Client: My target is an EF hand protein from Cyclophyllidea tapeworms: MAMKQLLLEFDSNKDGVLTLAELRQMSRDLCIPYEEFLKWTRTPWGEELTALPLDTVLECIKVFVTRQMNTKGARDLFKLADVDQSGKLSLAEIKRLLEASDYDIDDEELCAIFRRVDANRDGELDDKEFLDLVRYLIENK

The starting binder is this nanobody: EVQLVESGGGLVQTGDSLRLSCAASGSSFSLDTVAWFRQAPGKQRELVARVNFNGNTYYADFAKVRFTISRDTAKQTVYLQMSSLRPEDTAVYYCAVYYNQRDYWGQGTQVTVSS

Predicted complex (target, then binder):
Amino acid sequence: MAMKQLLLEFDSNKDGVLTLAELRQMSRDLCIPYEEFLKWTRTPWGEELTALPLDTVLECIKVFVTRQMNTKGARDLFKLADVDQSGKLSLAEIKRLLEASDYDIDDEELCAIFRRVDANRDGELDDKEFLDLVRYLIENK
Amino acid sequence: EVQLVESGGGLVQTGDSLRLSCAASGSSFSLDTVAWFRQAPGKQRELVARVNFNGNTYYADFAKVRFTISRDTAKQTVYLQMSSLRPEDTAVYYCAVYYNQRDYWGQGTQVTVSS
């Protein structure tokens, strides 16, 4: 839900599809390689789409985020979650990232892990603390 | 889950017209690419026409003049209007949908064009 709300900001005419130009902007803003979106623009029947439906873009992001979590692509995940580029992640930003993935964790468990890695207890994680959080999520299966 | 049911096939004479229909359930056509394929006896299945959610169409060379693909999003139905039918158009015609990295296929409807 939170990720879908973010994607709606790129859909300038609110028609439920994102053009190639909007996907390029999204690639830059969310630090997702543009090629990840391009894979979804080609159909097995020889068509190249010039836009993707919003639900298809959500699925593309879900696949990418889940793969990055499983392969420890933490730099890309940090940049994706840090939408305002503050250099730190709140619990809300981390929840938004996890909602965009296949990863299934309840709020209580996430909150406990967040407190464990938030060494200075300022309610935000830097990139190193975020790497620790992702590591716990992967190892906790 | 997407389910596709073709209808409108049958036996017709050379020069006749025929409209094939494909009713889809379980998905929104505004988000899909829909296609018609055909397979004649002893031949490989081949694309006839496709239309995406933007309305962009493509036709195989044999279909460009004589066939028209269209869709009715309200009825979740796609059509293949075939005109000036020839014996070489005899085939099983399949409706297909591509959605969210998955393809879905109907069971096919037989079109037979007699001389």

How does it sit?

Consultant: It has no reliable placement on the target. Every structure and binding effect here is computed rather than measured. Numbering runs sequentially along each chain, not by an antibody scheme.

Client: The first variant makes V34H in CDR1 and Y98F, N100Y and Q101N in CDR3. Is predicted binding increased, decreased or unchanged?

Consultant: Decreased. Neither version settles into place, so contacts cannot explain why. The start remains the working design.

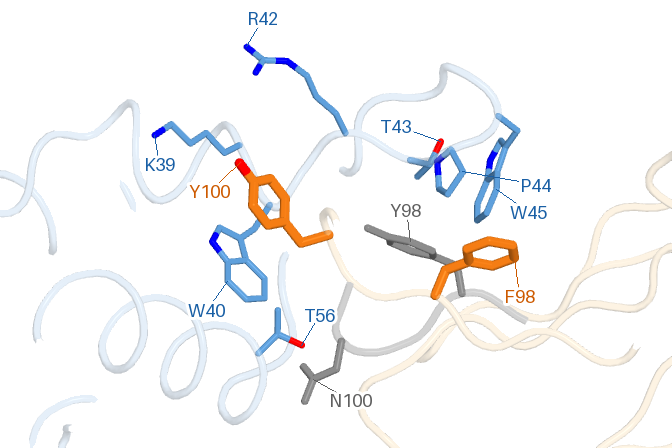
Y98F and N100Y near target Trp40, Pro44 and Trp45, with old side chains gray, new ones orange and target residues blue. Here and below, any dashes link polar atoms that lie close in one sampled model; the description keeps to bonds found in a majority of the models.

Client: Do L31Y in CDR1 and N100L and Q101L in CDR3 strengthen the modelled hold?

Consultant: Yes, and this becomes the working design. The binder now has a defined pose, with its Tyr31 against target Pro53, its Leu100 against target Asp55, and its Leu101 among the target's helical residues Trp40, Glu59 and Cys60. Leucine plausibly suits that partly nonpolar patch better than glutamine, though no edit can be credited alone.

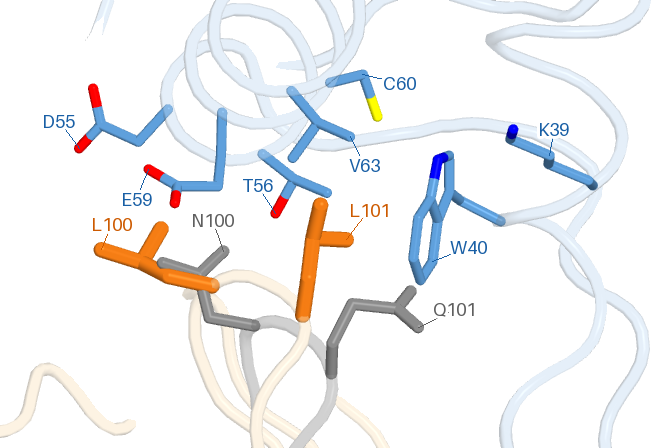
Q101L and N100L near target Trp40, Asp55, Glu59 and Cys60.

Client: Binder Thr33 rests on target Trp45, while Asn54 in CDR2 has no steady partner. Do T33N and N54Q strengthen or weaken the predicted complex?

Consultant: They strengthen it, and both are kept. Binder Asn33 only grazes the target, but Gln54 hydrogen-bonds to target Thr50, including its backbone. Glutamine's extra carbon may supply the reach. Elsewhere, binder Tyr31 gains a hydrogen bond to the target's Asp15 backbone, and binder Asn52 and Phe53 meet target Leu49 and Ala51, respectively. Binder Arg50 loses its bonds to the backbone of target Trp45 and Gly46.

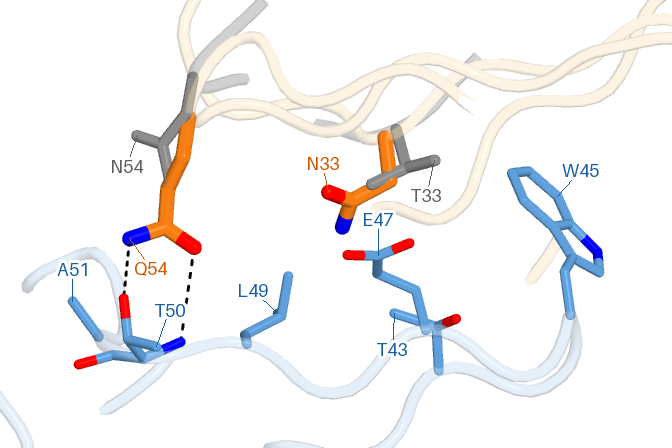
T33N and N54Q near target Trp45, Leu49 and Thr50.

Client: Binder Tyr98 lies along the target loop at Thr43, Pro44 and Trp45, and the CDR3 leucines cover the helical patch. Would you expect Y98W, L100P and L101K to loosen the hold?

Consultant: Yes, the predicted hold loosens greatly, and no dependable pose remains. Proline may distort CDR3, lysine puts a charge where leucine packed, and tryptophan adds bulk. Any of these could be responsible.

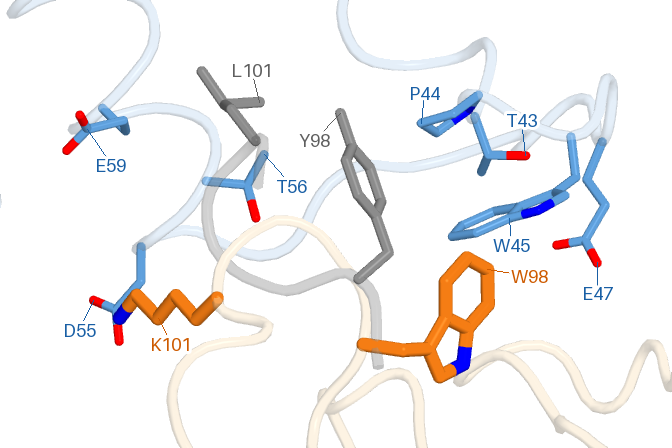
Y98W and L101K near target Pro44, Trp45 and Glu59.

Client: Binder Asp32 has no lasting contact, and Asp103 only brushes target Trp45. How would you classify the effect of D32Y with D103V?

Consultant: Predicted binding is sharply decreased, and the placement becomes uncertain. Such sparse contacts don't explain so large a loss.

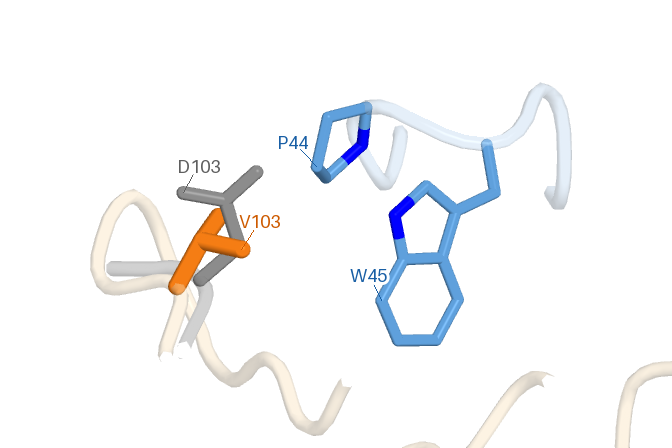
D103V near target Pro44 and Trp45, with the variant laid onto the working design's pose.

Client: Binder Ala35, Ala96 and Tyr98 all lean on target Trp45, and Val97 skims it. Do A35F, A96Y, V97I and Y98V strengthen the hold?

Consultant: No, computed binding gets far weaker, without a trustworthy pose. The small alanines probably leave room for the target's tryptophan, which aromatic replacements would crowd, though the other edits may contribute.

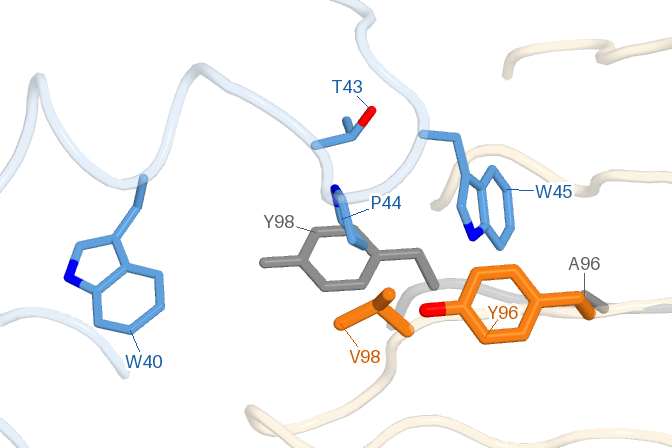
Y98V and A96Y near target Thr43, Pro44 and Trp45, with the variant overlaid on the working design's pose.

Client: Binder Tyr98 still covers that target loop, with Asp103 at the edge of it. Do Y98D and D103V strengthen or weaken the complex?

Consultant: Neither, by prediction, so the working design stays. Binder Asp98 contacts target Pro44 and Trp45, Val103 meets target Pro44, and Asn33 picks up target Thr43. However, binder Tyr31 and Gln54 lose their hydrogen bonds to the target backbone, so gains and losses may cancel.

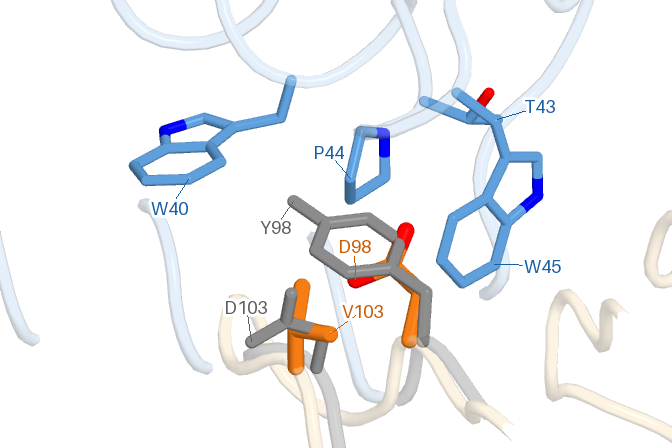
Y98D and D103V near target Thr43, Pro44 and Trp45.

Client: Suppose Y98D comes instead with S28G, at a CDR1 serine with no stable contact. Would the hold loosen?

Consultant: No, the modelled hold is about unchanged, and the variant is set aside. Binder Gly28 finds no partner, while Asp98 again sits on target Pro44 and Trp45. Binder Leu100 and Asp103 gain target Thr56 and Pro44, respectively, but binder Tyr31 loses its contacts. Position 98 apparently can do without a ring.

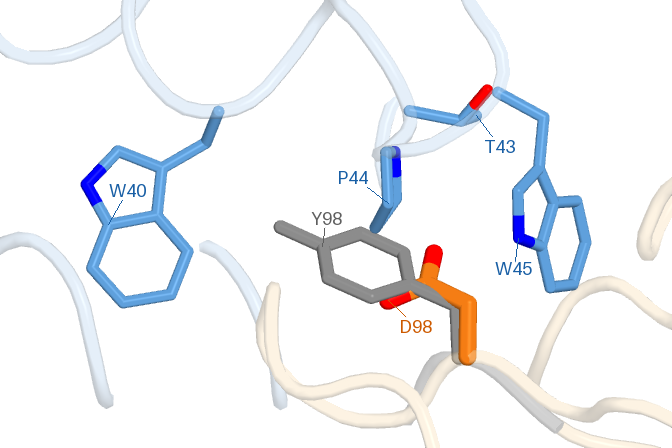
Y98D near target Trp40, Thr43, Pro44 and Trp45.

Client: Next come Y31S, R50K, F53L and L101G. Binder Tyr31 and Phe53 share target Val17 and Pro53, with the phenylalanine also reaching target Leu49, Ala51 and Leu52. Binder Arg50 touches target Trp45 and forms a salt bridge with target Glu47, and Leu101 occupies the helical patch. Is binding increased, decreased or unchanged?

Consultant: Decreased, in the predictions. On the binder, Lys50 keeps the salt bridge, but Ser31 disengages, Leu53 and Gly101 make only glancing contact, and Asn52 loses its partners. New contacts from binder Asp32 and Tyr98 don't compensate. The smaller side chains likely leave nonpolar surface uncovered.

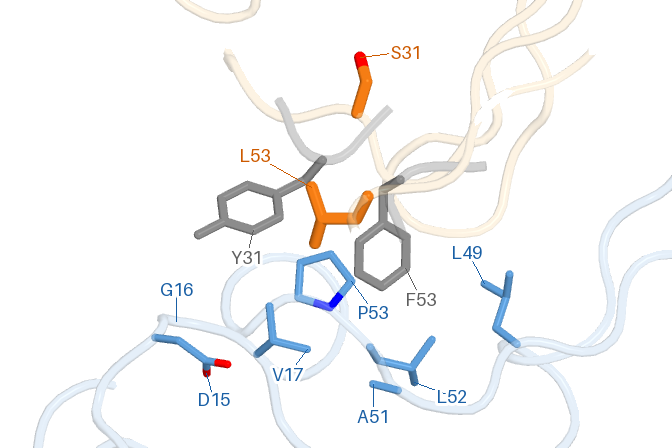
F53L and Y31S near target Asp15, Val17 and Pro53.

Client: Binder Phe53 spans those target strands, while Val97 hardly reaches target Trp45. Do F53I and V97A strengthen the hold?

Consultant: No, predicted binding gets much weaker. Binder Ile53 retains only target Pro53, binder Tyr31 loses its contacts, and Ala97 stays as marginal as the valine. A branched side chain probably cannot replace the broad, flat ring. That also fits the leucine variant, although neither isolates position 53.

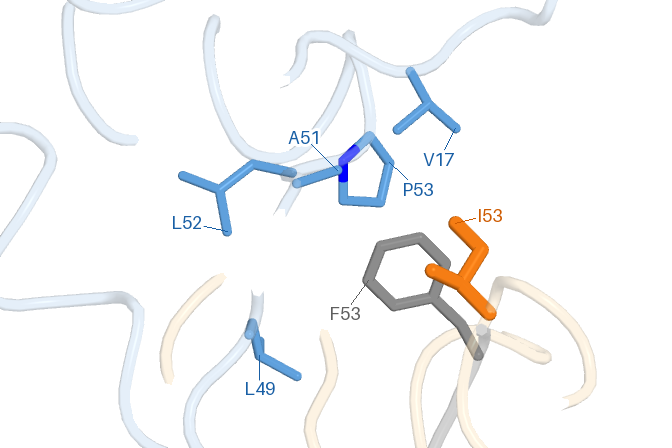
F53I near target Val17, Leu49, Ala51, Leu52 and Pro53.

Client: Binder Leu100 touches target Asp55, and Leu101 touches target Trp40, Glu59 and Cys60. Do L100R and L101I strengthen or weaken the complex?

Consultant: They weaken the computed complex. Binder Arg100 forms a salt bridge with target Glu59, but Ile101 misses target Cys60. Binder Phe53 also loses target Leu52, and Gln54 its bond to the target backbone. An added charge pair may not repay poorer packing.

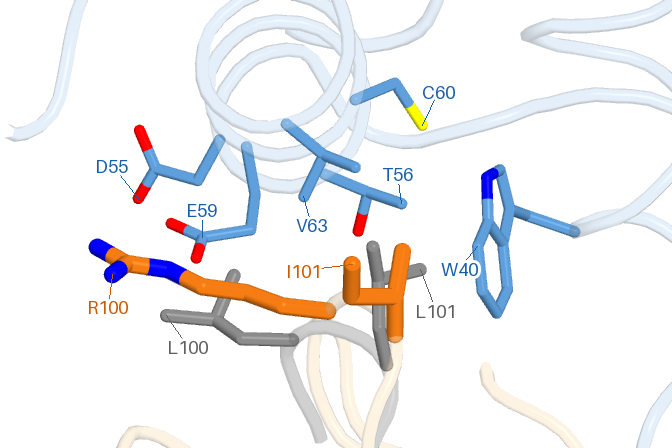
L101I and L100R near target Trp40, Asp55, Glu59 and Cys60.

Client: With binder Ala96 against target Trp45 and Leu101 on the helices, would you expect A96V and L101Y to loosen the hold?

Consultant: Yes, it is predicted to loosen severely, leaving no clear pose. Both edits add bulk where the fit may already be snug.

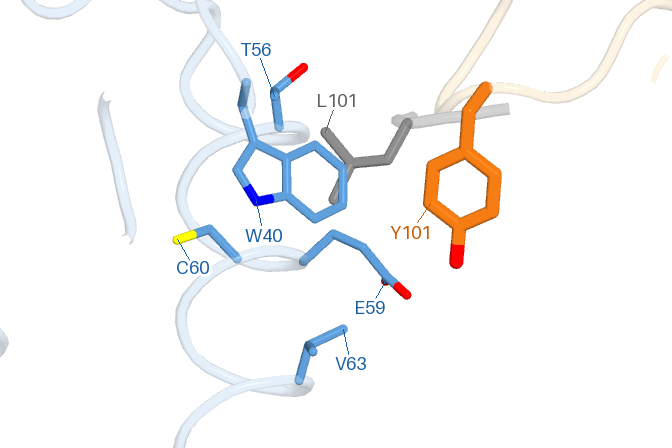
L101Y near target Trp40, Glu59, Cys60 and Val63.

Client: Consider D32Y, T57I, Y98D and D103V. Binder Asp32 and Thr57 lack steady partners, Tyr98 lines the target loop, and Asp103 grazes target Trp45. How would you classify the effect?

Consultant: Predicted binding is increased, and all four enter the working design. Binder Asp98 lies against target Pro44 and Trp45, and Val103 gives that proline a nonpolar neighbour. Binder Tyr32 and Ile57 make no consistent contact, so the interface doesn't explain the gain. D103V fares very badly with just D32Y and makes little difference with just Y98D, suggesting that the combination, or T57I, matters.

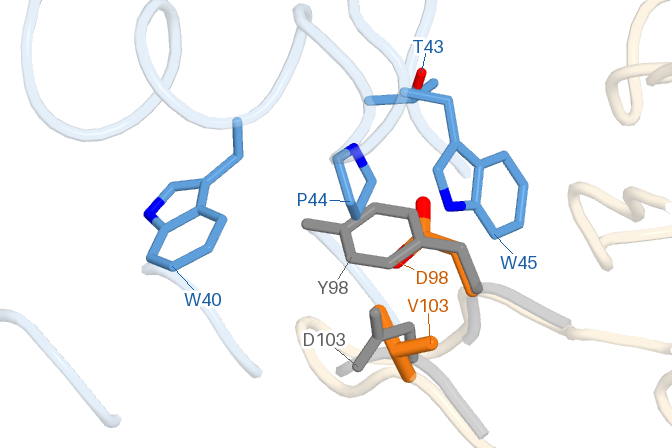
Y98D and D103V near target Trp40, Pro44 and Trp45.

Client: Binder Ser28 is still unengaged, while Arg50 rests on target Trp45 and pairs with target Glu47. Do S28G and R50L strengthen the hold?

Consultant: Yes, they strengthen modelled binding, and both carry forward. Binder Leu50 touches the same two residues without the salt bridge, and Gly28 stays unengaged. A compact nonpolar side chain may suit the tryptophan's surroundings better, though glycine could also help by changing CDR1's flexibility.

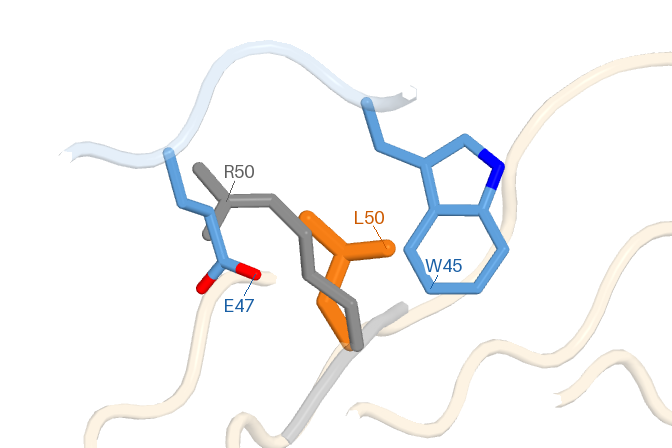
R50L near target Trp45 and Glu47.

Client: Binder Ala96 contacts target Trp45, and Val103 contacts target Pro44. Do A96W and V103I strengthen or weaken the complex?

Consultant: They greatly weaken the predicted complex, and its placement is unresolved. Every variant enlarging binder Ala96 ends this way, which suggests crowding, although each includes other edits.

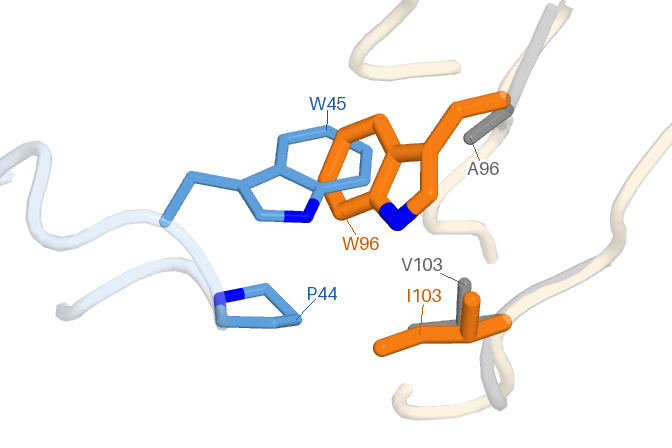
V103I and A96W near target Pro44 and Trp45, with the variant placed on the working design's pose.

Client: Which design is best overall?

Consultant: The one carrying S28G, L31Y, D32Y, T33N, R50L, N54Q, T57I, Y98D, N100L, Q101L and D103V: EVQLVESGGGLVQTGDSLRLSCAASGSGFSYYNVAWFRQAPGKQRELVALVNFQGNIYYADFAKVRFTISRDTAKQTVYLQMSSLRPEDTAVYYCAVDYLLRVYWGQGTQVTVSS

Its predicted binding is far better than the start's, with moderate confidence in the interface.

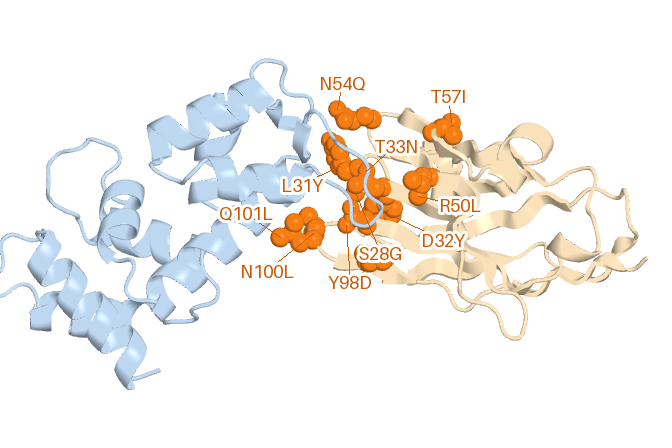
The whole final complex, with the target pale blue, the binder pale orange and side chains that differ from the start as orange spheres.

Client: So what does this target want from a binder?

Consultant: The predictions favor close packing on three patches. On the target's strands, around Val17 and Pro53, they favor rings at binder positions 31 and 53, supported by hydrogen bonds from binder Asn52 and Gln54 to target Glu47 and Thr50. Around target Trp45, they favor small binder residues at 35 and 96, alongside framework Phe37 and nonpolar Leu50, with binder Asp98 and Val103 against target Pro44. On the target's helices, they favor leucines at binder positions 100 and 101.

They argue against enlarging binder Ala96, swapping the Phe53 ring for a branched chain, replacing Leu101, or giving up packing for a salt bridge. Since the edits come in groups, each of these preferences is an inference.